Q: The target is the ribonuclease P protein component from Petrotogaceae.

Target sequence: MEGQTFKKKERLRLKRNFKNVFEKGGRLIDNNFVIIYVPNTMDYNRIAVIVNRKFGNAVVRNLIKRYIREIYRTNKTFFPLGYDFVFIPRKELSKNFKGIDYSQIKNQILKLVRKLEA

Starting nanobody sequence: EVQLVESGGGLVQPGGSLRLSCAASGFTFDDDDSIGWVRRAPGKGEELVARYILIIDRTYYADSVKGRFTISADISKNTAYLQMNSLRVEDTAVYYCAREKLTPFQPSKFDIWGQGTLVTVSS

The predicted pose of the binder on its target:
């Protein structure tokens, strides 16, 4: 339970920071997600989720945000420490979102994040 | 052939406006693209004045042009734009349109550049 929390300090505030993260960060990309990662100077991670208005209506956009935050919160051991991460679901995912459940999204994200372990 | 072609440059008085266009051919703008306008003035380096990051639908501007310039795109016309208002003499430069396709593991880099269009702001 404690290892599955999502503390306020782990929320990446993007208003001022996203330009630097976008320009300097490395990228994990597949058909469904872009995940931008950049080292930080801390011993914990920060995450943000950005969902394009074209992904879906507000209900759909809020649902994918909740899924991604829950996946991070409950699978922190898959993520290397000391990084800022920005999760960006792509439009190809939105085409199939009605038919994709939480487990499928989880597996897609964790498969992509594993590429950082090499 | 993959190309970006700028148009709309010219001579304009201080305080005036111009609208630059950037037509893409050989590829279609998609959500894994970002579009930039970069200017180069004589004796100066390159300055990224505006960026439109399509995947998140957000625009960013250099401080030197913020509030005066607006980047946009019409995907159905495969064209990006830079609306330049309240032009100043120091805005005189060659303006280049550029595209970045997001690629794995690499930071931001523009990989397609237009030939440029000259904007001269002079009384």
């Amino acid at each position: 339970m404690e290892g599955q929390t999502f503390k306020k300090k782990e929320r990446l505030r993007l208003k001022r920071n996203f330009k630097n993260v976008f320009e300097k960060g490395g990228r994990l990309i597949d058909n469904n997600f872009v995940i931008i990662y950049v080292p930080n100077t801390m011993d914990y991670n920060r995450i943000a989720v950005i969902v394009n208005r074209k992904f879906g209506n507000a209900v759909v956009r809020n649902l994918i945000k909740r899924y991604i935050r829950e996946i991070y919160r409950t699978n922190k051991t898959f993520f290397p420490l000391g990084y800022d991460f920005v999760f960006i679901p792509r439009k190809e995912l939105s085409k199939n979102f009605k038919g994709i459940d939480y487990s499928q999204i989880k597996n897609q994200i964790l498969k992509l994040v594993r590429k950082l372990e090499a | 052939e993959v190309q970006l072609v700028e148009s709309g440059g010219g001579l304009v008085q201080p305080g005036g406006s111009l609208r630059l266009s950037c037509a893409a051919s050989g590829f279609t703008f998609d959500d894994d693209d970002s579009i930039g306008w970069v200017r180069r003035a004589p004796g100066k380096g390159e300055e990224l004045v505006a960026r439109y990051i399509l995947i998140i639908d957000r625009t960013y501007y250099a401080d030197s042009v913020k509030g005066r310039f607006t980047i946009s795109a019409d995907i159905s016309k495969n064209t990006a734009y830079l609306q330049m208002n309240s032009l100043r003499v120091e805005d005189t430069a060659v303006y280049y349109c550029a595209r970045e396709k997001l690629t794995p593991f690499q930071p931001s880099k523009f990989d397609i550049w237009g030939q440029g269009t000259l904007v001269t702001v002079s009384s």

A: Every structure and every effect on binding discussed here is a computed prediction, not a measurement.

Q: Numbering each chain sequentially, what does the nanobody swap D57Q do?

A: D57, in CDR2, only grazes the target's N52. With glutamine there, the design is a poorer predicted binder, so the starting sequence remains the working design. Q57 rests more fully against N52, but the binder's S34 loses contact with the target's F22. These small shifts do not clearly explain the result.

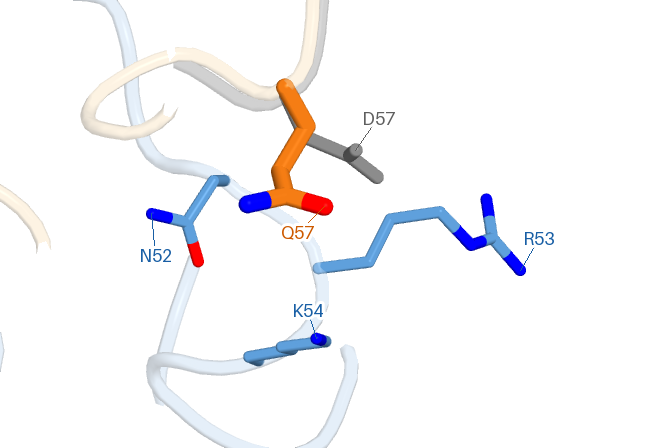
D57Q near the target's N52, R53 and K54, with the old side chain gray, the new one orange and target residues blue. Here and below, any dashes link polar atoms that lie close in one sampled model; the description keeps to bonds found in a majority of the models.

Q: The binder's I53, also in CDR2, lies against the target's F18 and F22. How does I53N fare?

A: It is predicted to be severely damaging and is dropped. The design has no reliable modelled placement on the target, so its contacts cannot be read. The two phenylalanines form a hydrophobic patch on a helix, and a polar amide probably covers it much less well than isoleucine does.

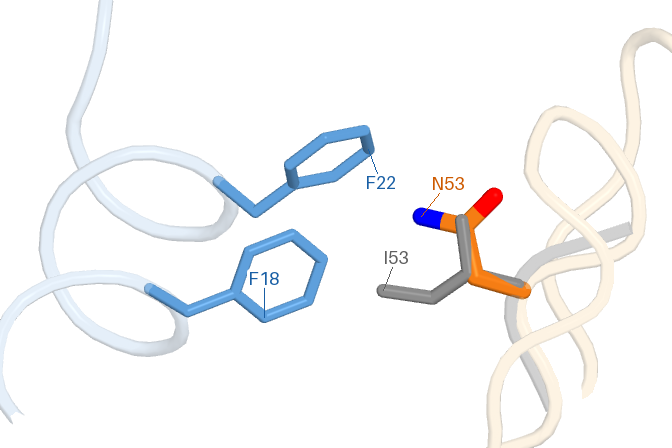
I53N beside the target's F18 and F22.

Q: In CDR3, L102 touches the target's F22, R27 and V34. What happens with L102K?

A: That design is a far poorer predicted binder, and leucine stays. No trustworthy bound arrangement emerges. A likely reason is that lysine brings a positive charge into a largely hydrophobic spot, next to the already positive R27.

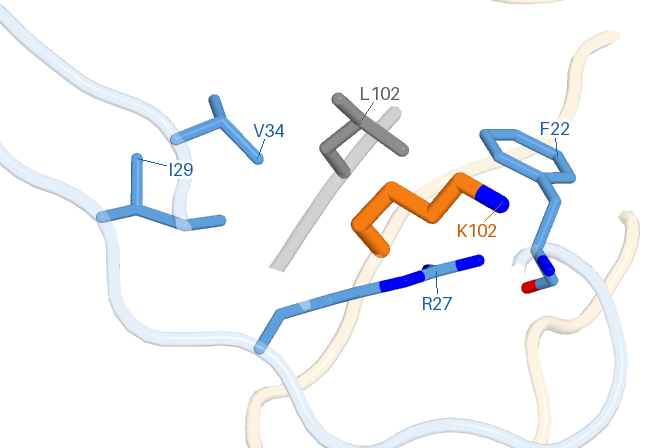
L102K laid onto the earlier design's pose, with the target's F22, R27, I29 and V34.

Q: D30, in CDR1, forms a salt bridge with the target's K91. What about D30Y?

A: The swap is predicted to be tolerated, with essentially no change, and is not carried forward. Y30 leans on K91 and hydrogen-bonds to the target's E92. The binder's D31 and D32 gain packing against the target's R90, as does its I55 against F22. Meanwhile the binder's S34 and Y60 lose contact with F22 and F18 respectively, and its E100 loses a salt bridge to R27. Gains and losses appear to cancel.

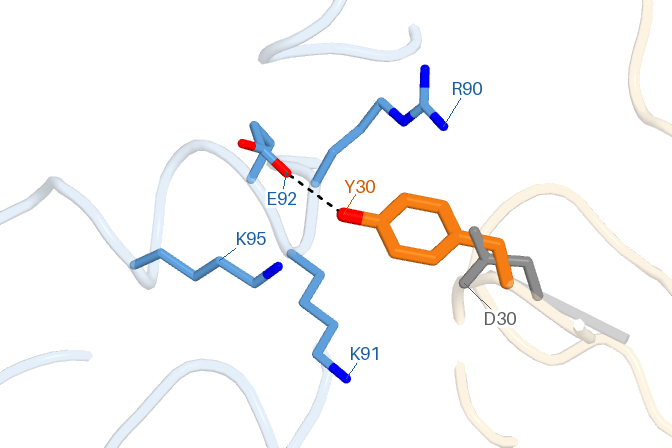
D30Y with the target's R90, K91, E92 and K95.

Q: And L102Y, at the CDR3 leucine that meets the target's F22, R27 and V34?

A: Tyrosine is predicted to be highly damaging, so the working design is unchanged. The complex is too uncertain to assign contacts. Possibly a broad, rigid ring with a polar tip cannot fit the space that leucine occupies.

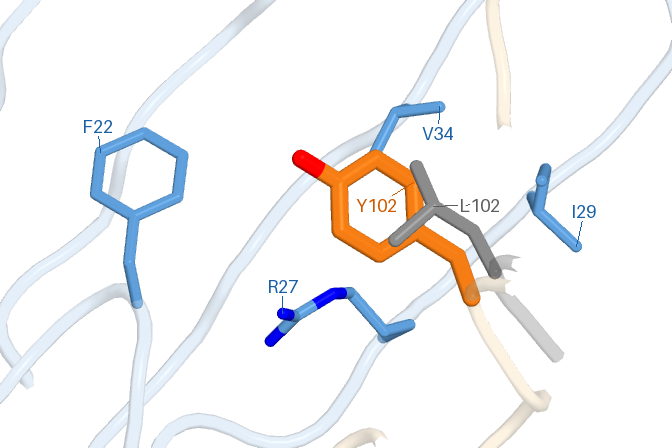
L102Y among the target's F22, R27, I29 and V34.

Q: What does L102M do to the same leucine, with the same neighbors?

A: It gives a better predicted binder, which becomes the working design. M102 keeps only the packing against the target's V34, so added contact does not explain the gain. Methionine is nonpolar, unbranched and flexible, and may settle more easily into a site that seems to suit neither a positive charge nor a large ring.

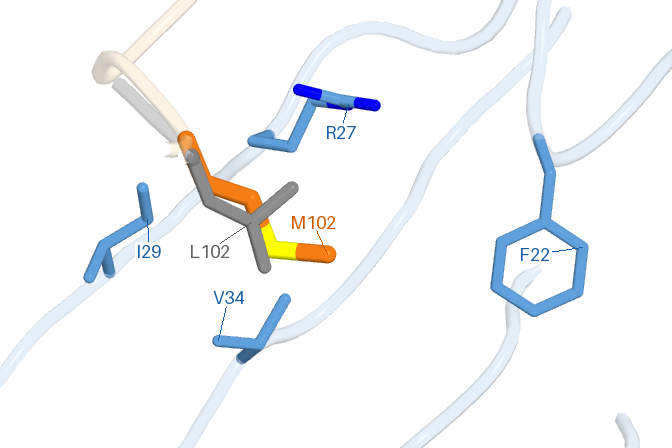
L102M with the target's F22, R27, I29 and V34.

Q: S108, in CDR3, now touches the target's F22 and E23, and shares a backbone-to-backbone hydrogen bond with E23. How does S108G compare?

A: The design is a poorer predicted binder and is set aside. G108 merely brushes the target's E23 and R27, the backbone bond is gone, and the binder's P104 comes away from the target's I29. Glycine's extra freedom may loosen this stretch of the loop.

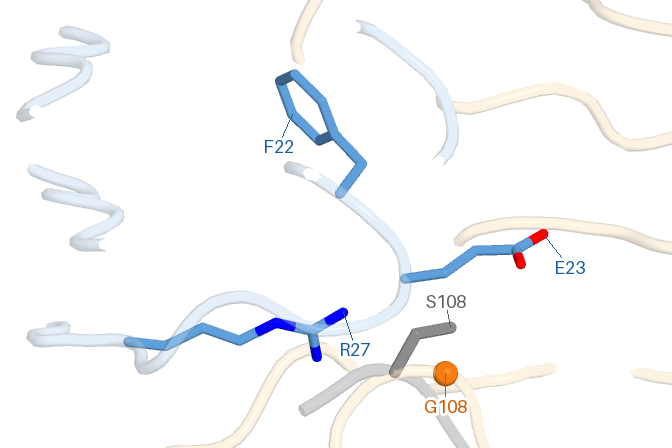
S108G near the target's F22, E23 and R27.

Q: What if that serine, lying against the target's F22 and E23, takes the swap S108Y?

A: This is predicted to be very damaging, and serine is retained. Y108 still touches E23, but has neither the backbone bond nor the F22 contact. The ring is probably too bulky to let the loop sit close to the target's helix.

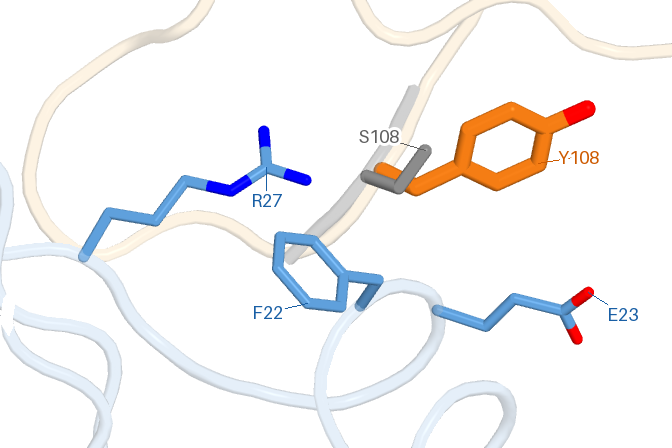
S108Y beside the target's F22, E23 and R27.

Q: P104, in CDR3, rests on the target's I29. What comes of P104D?

A: The swap is predicted to be advantageous and joins L102M in the working design. D104 hydrogen-bonds to the backbone of I29, and both touches the target's K115 and forms a salt bridge with it. The gain plausibly comes from exchanging a simple nonpolar contact for polar links to a strand and a nearby helix.

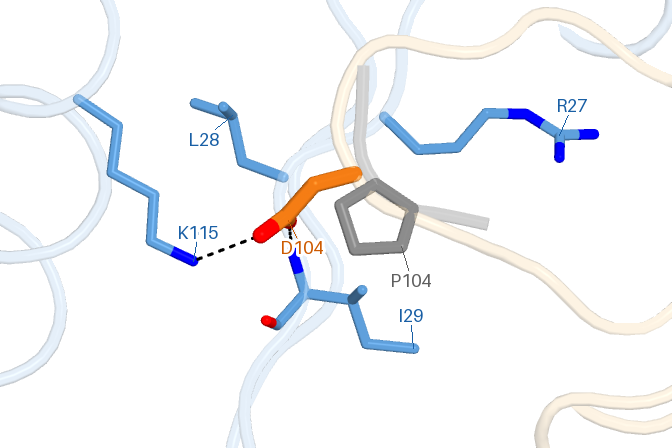
P104D with the target's R27, L28, I29 and K115.

Q: In this working design, the binder's S108 touches the target's E23 and keeps its backbone bond there. What does S108N do?

A: Asparagine makes a poorer predicted binder and is not kept. N108 forms a hydrogen bond to the target's R27 but gives up the contacts with E23. The new bond apparently does not make up for serine's close fit.

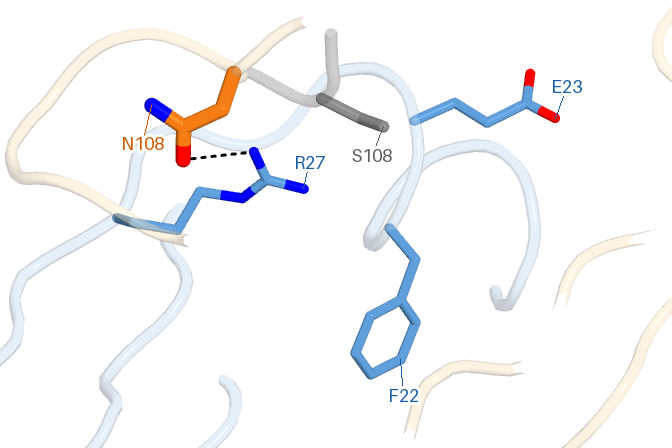
S108N near the target's F22, E23 and R27.

Q: And S108R, starting from the same contacts with the target's E23?

A: The result is a much poorer predicted binder, so S108 stays. R108 spreads across the target's F22, E23 and R27 and hydrogen-bonds to the F22 backbone, but its positive charge lands close to R27. Elsewhere the binder's F105 gains contact with the target's Y37, and its R51 is no longer near the like charge of R27, while its I53 and P107 lose F18 and K24 respectively. Bulk and repulsion probably outweigh the added contacts.

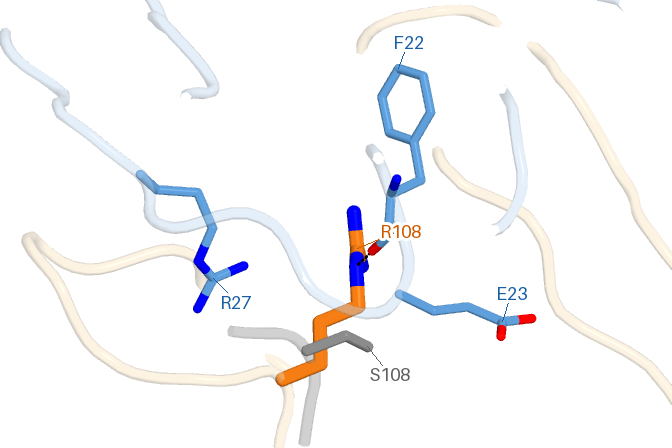
S108R with the target's F22, E23 and R27.

Q: D32, in CDR1, lies against the target's R90 and makes a salt bridge with it. How does D32E turn out?

A: It is predicted to be damaging and is left out. E32 keeps both interactions with R90, but the binder's D30 loses its salt bridge to the target's K91, and D31 loses its hydrogen bond to the K91 backbone. The binder's D104 also stops packing against K115. The longer side chain may hold R90 only by displacing its acidic neighbors.

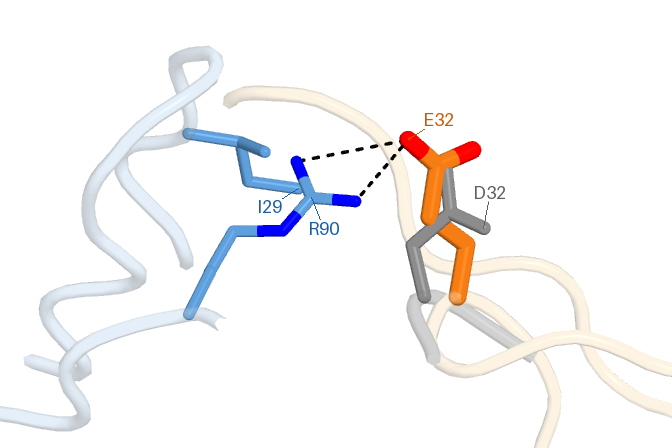
D32E beside the target's I29 and R90.

Q: E100, in CDR3, has a salt bridge to the target's R27. What is the effect of E100D?

A: This design is a better predicted binder and takes over as the working design. D100 keeps the salt bridge, the binder's M102 now touches R27, and the backbones of its Q106 and P107 gain hydrogen bonds to that arginine. The binder's D32 loses its packing against R90. The shorter acid seems to let CDR3 close more snugly around R27.

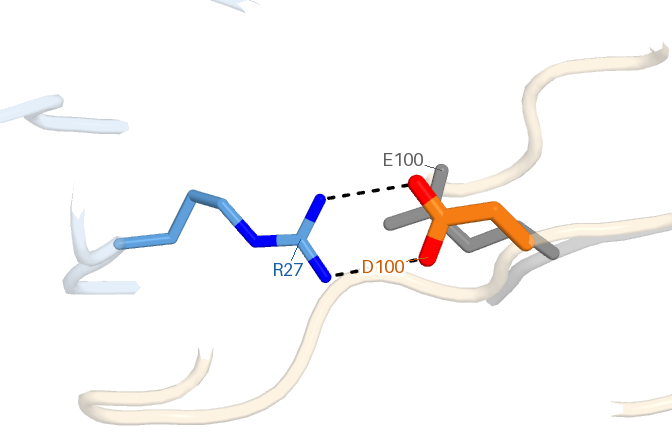
E100D with the target's R27.

Q: Next door in CDR3, K101 hydrogen-bonds to the target's R27 through its backbone. What about K101Q?

A: The swap is predicted to be damaging, and lysine remains. Q101 has only glancing contact with R27. The binder's D31 also loses its bond to the target's K91 backbone, and its D104 no longer packs against K115. Since the original contact uses the backbone, the lysine side chain may act indirectly, by supporting the loop's shape.

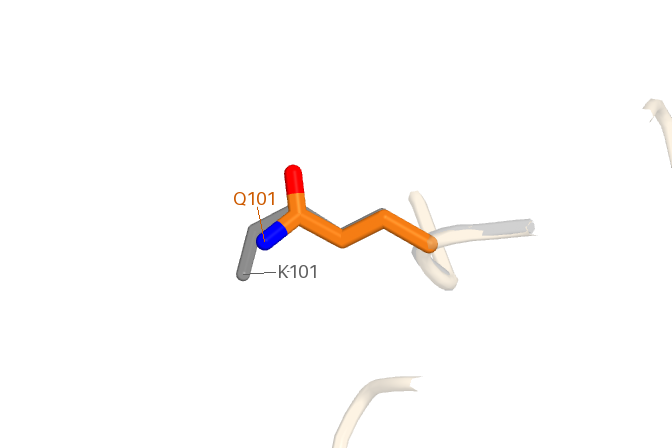
K101Q, with no target residue close enough to be drawn.

Q: How does K101D fare at that same lysine, with its backbone bond to the target's R27?

A: It yields a far poorer predicted binder and is discarded. D101 keeps the backbone bond, so that bond alone cannot account for lysine's value. The binder's D31 loses its links to the target's R90 and K91, and its I55 leaves R90. Perhaps the positive charge steadies the binder's acid-rich loops, which would fit a neutral residue costing something and a negative one costing more.

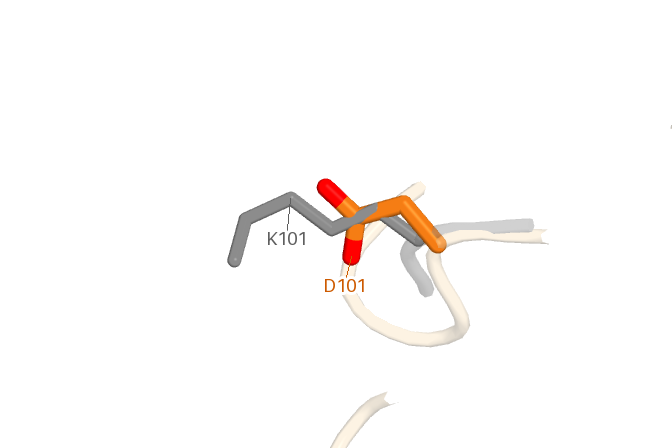
K101D, with no target residue near enough to appear.

Q: F105, in CDR3, contacts the target's L28, K115 and L116, and its backbone pairs with that of R27. What does F105G do?

A: Glycine is predicted to be damaging, so phenylalanine is kept. G105 preserves the backbone pairing, but the side-chain packing disappears, as do the bonds from the binder's Q106 and P107 to R27. The ring likely anchors the loop on a hydrophobic patch and helps position the residues that follow it.

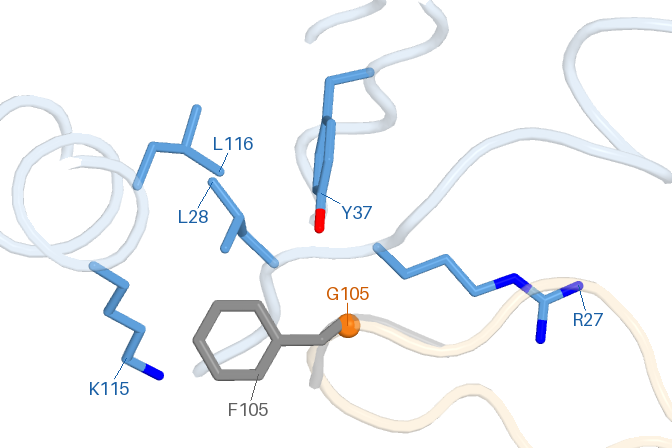
F105G with the target's R27, L28, Y37, K115 and L116.

Q: Which design comes out best overall?

A: The one carrying L102M, P104D and E100D, all in CDR3. It is a far better predicted binder than the start, and its interface is modelled with confidence.

Final sequence: EVQLVESGGGLVQPGGSLRLSCAASGFTFDDDDSIGWVRRAPGKGEELVARYILIIDRTYYADSVKGRFTISADISKNTAYLQMNSLRVEDTAVYYCARDKMTDFQPSKFDIWGQGTLVTVSS

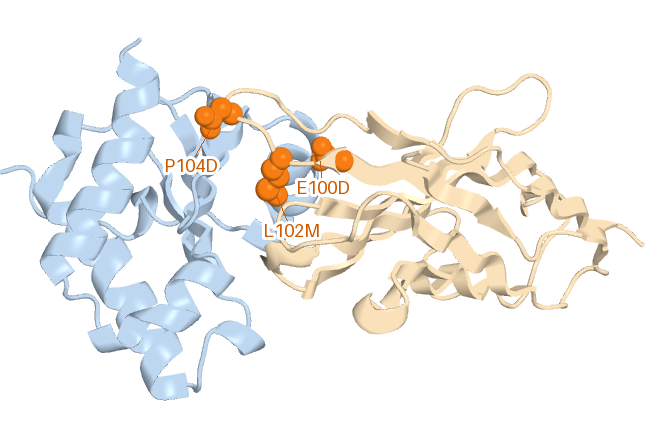
The whole final complex, with the target pale blue, the binder pale orange and the side chains changed by E100D, L102M and P104D as orange spheres.

Q: What does this target want from a binder?

A: The predictions favor hydrophobic cover for the target's nonpolar surface, with acids meeting the basic residues around it. In CDR2, I53 and I56 cover the target's F18 and F22, while I55 reaches V34 and I88, although only I53 is tested by a swap. In CDR1, aspartates pair with the target's R90 and K91. Position 32 prefers aspartate to glutamate, whereas position 30 also accepts tyrosine.

CDR3 does best wrapped around the target's R27, with a short acid at binder position 100 and backbone hydrogen bonds from K101, F105, Q106 and P107. The favored side chains are lysine at 101, a flexible nonpolar methionine at 102, aspartate at 104 facing the target's K115, and phenylalanine at 105 against the target's L28 and L116. At 108, serine outperforms both glycine and the larger replacements, even though its backbone bond to the target's E23 is absent from the final design.

On the binder, the predictions argue against a polar amide at 53, lysine or tyrosine at 102, bulk at 108, an acid at 101 and removal of the ring at 105. They also favor judging a swap by the whole interface, since a residue can keep or add contacts of its own while others are lost elsewhere.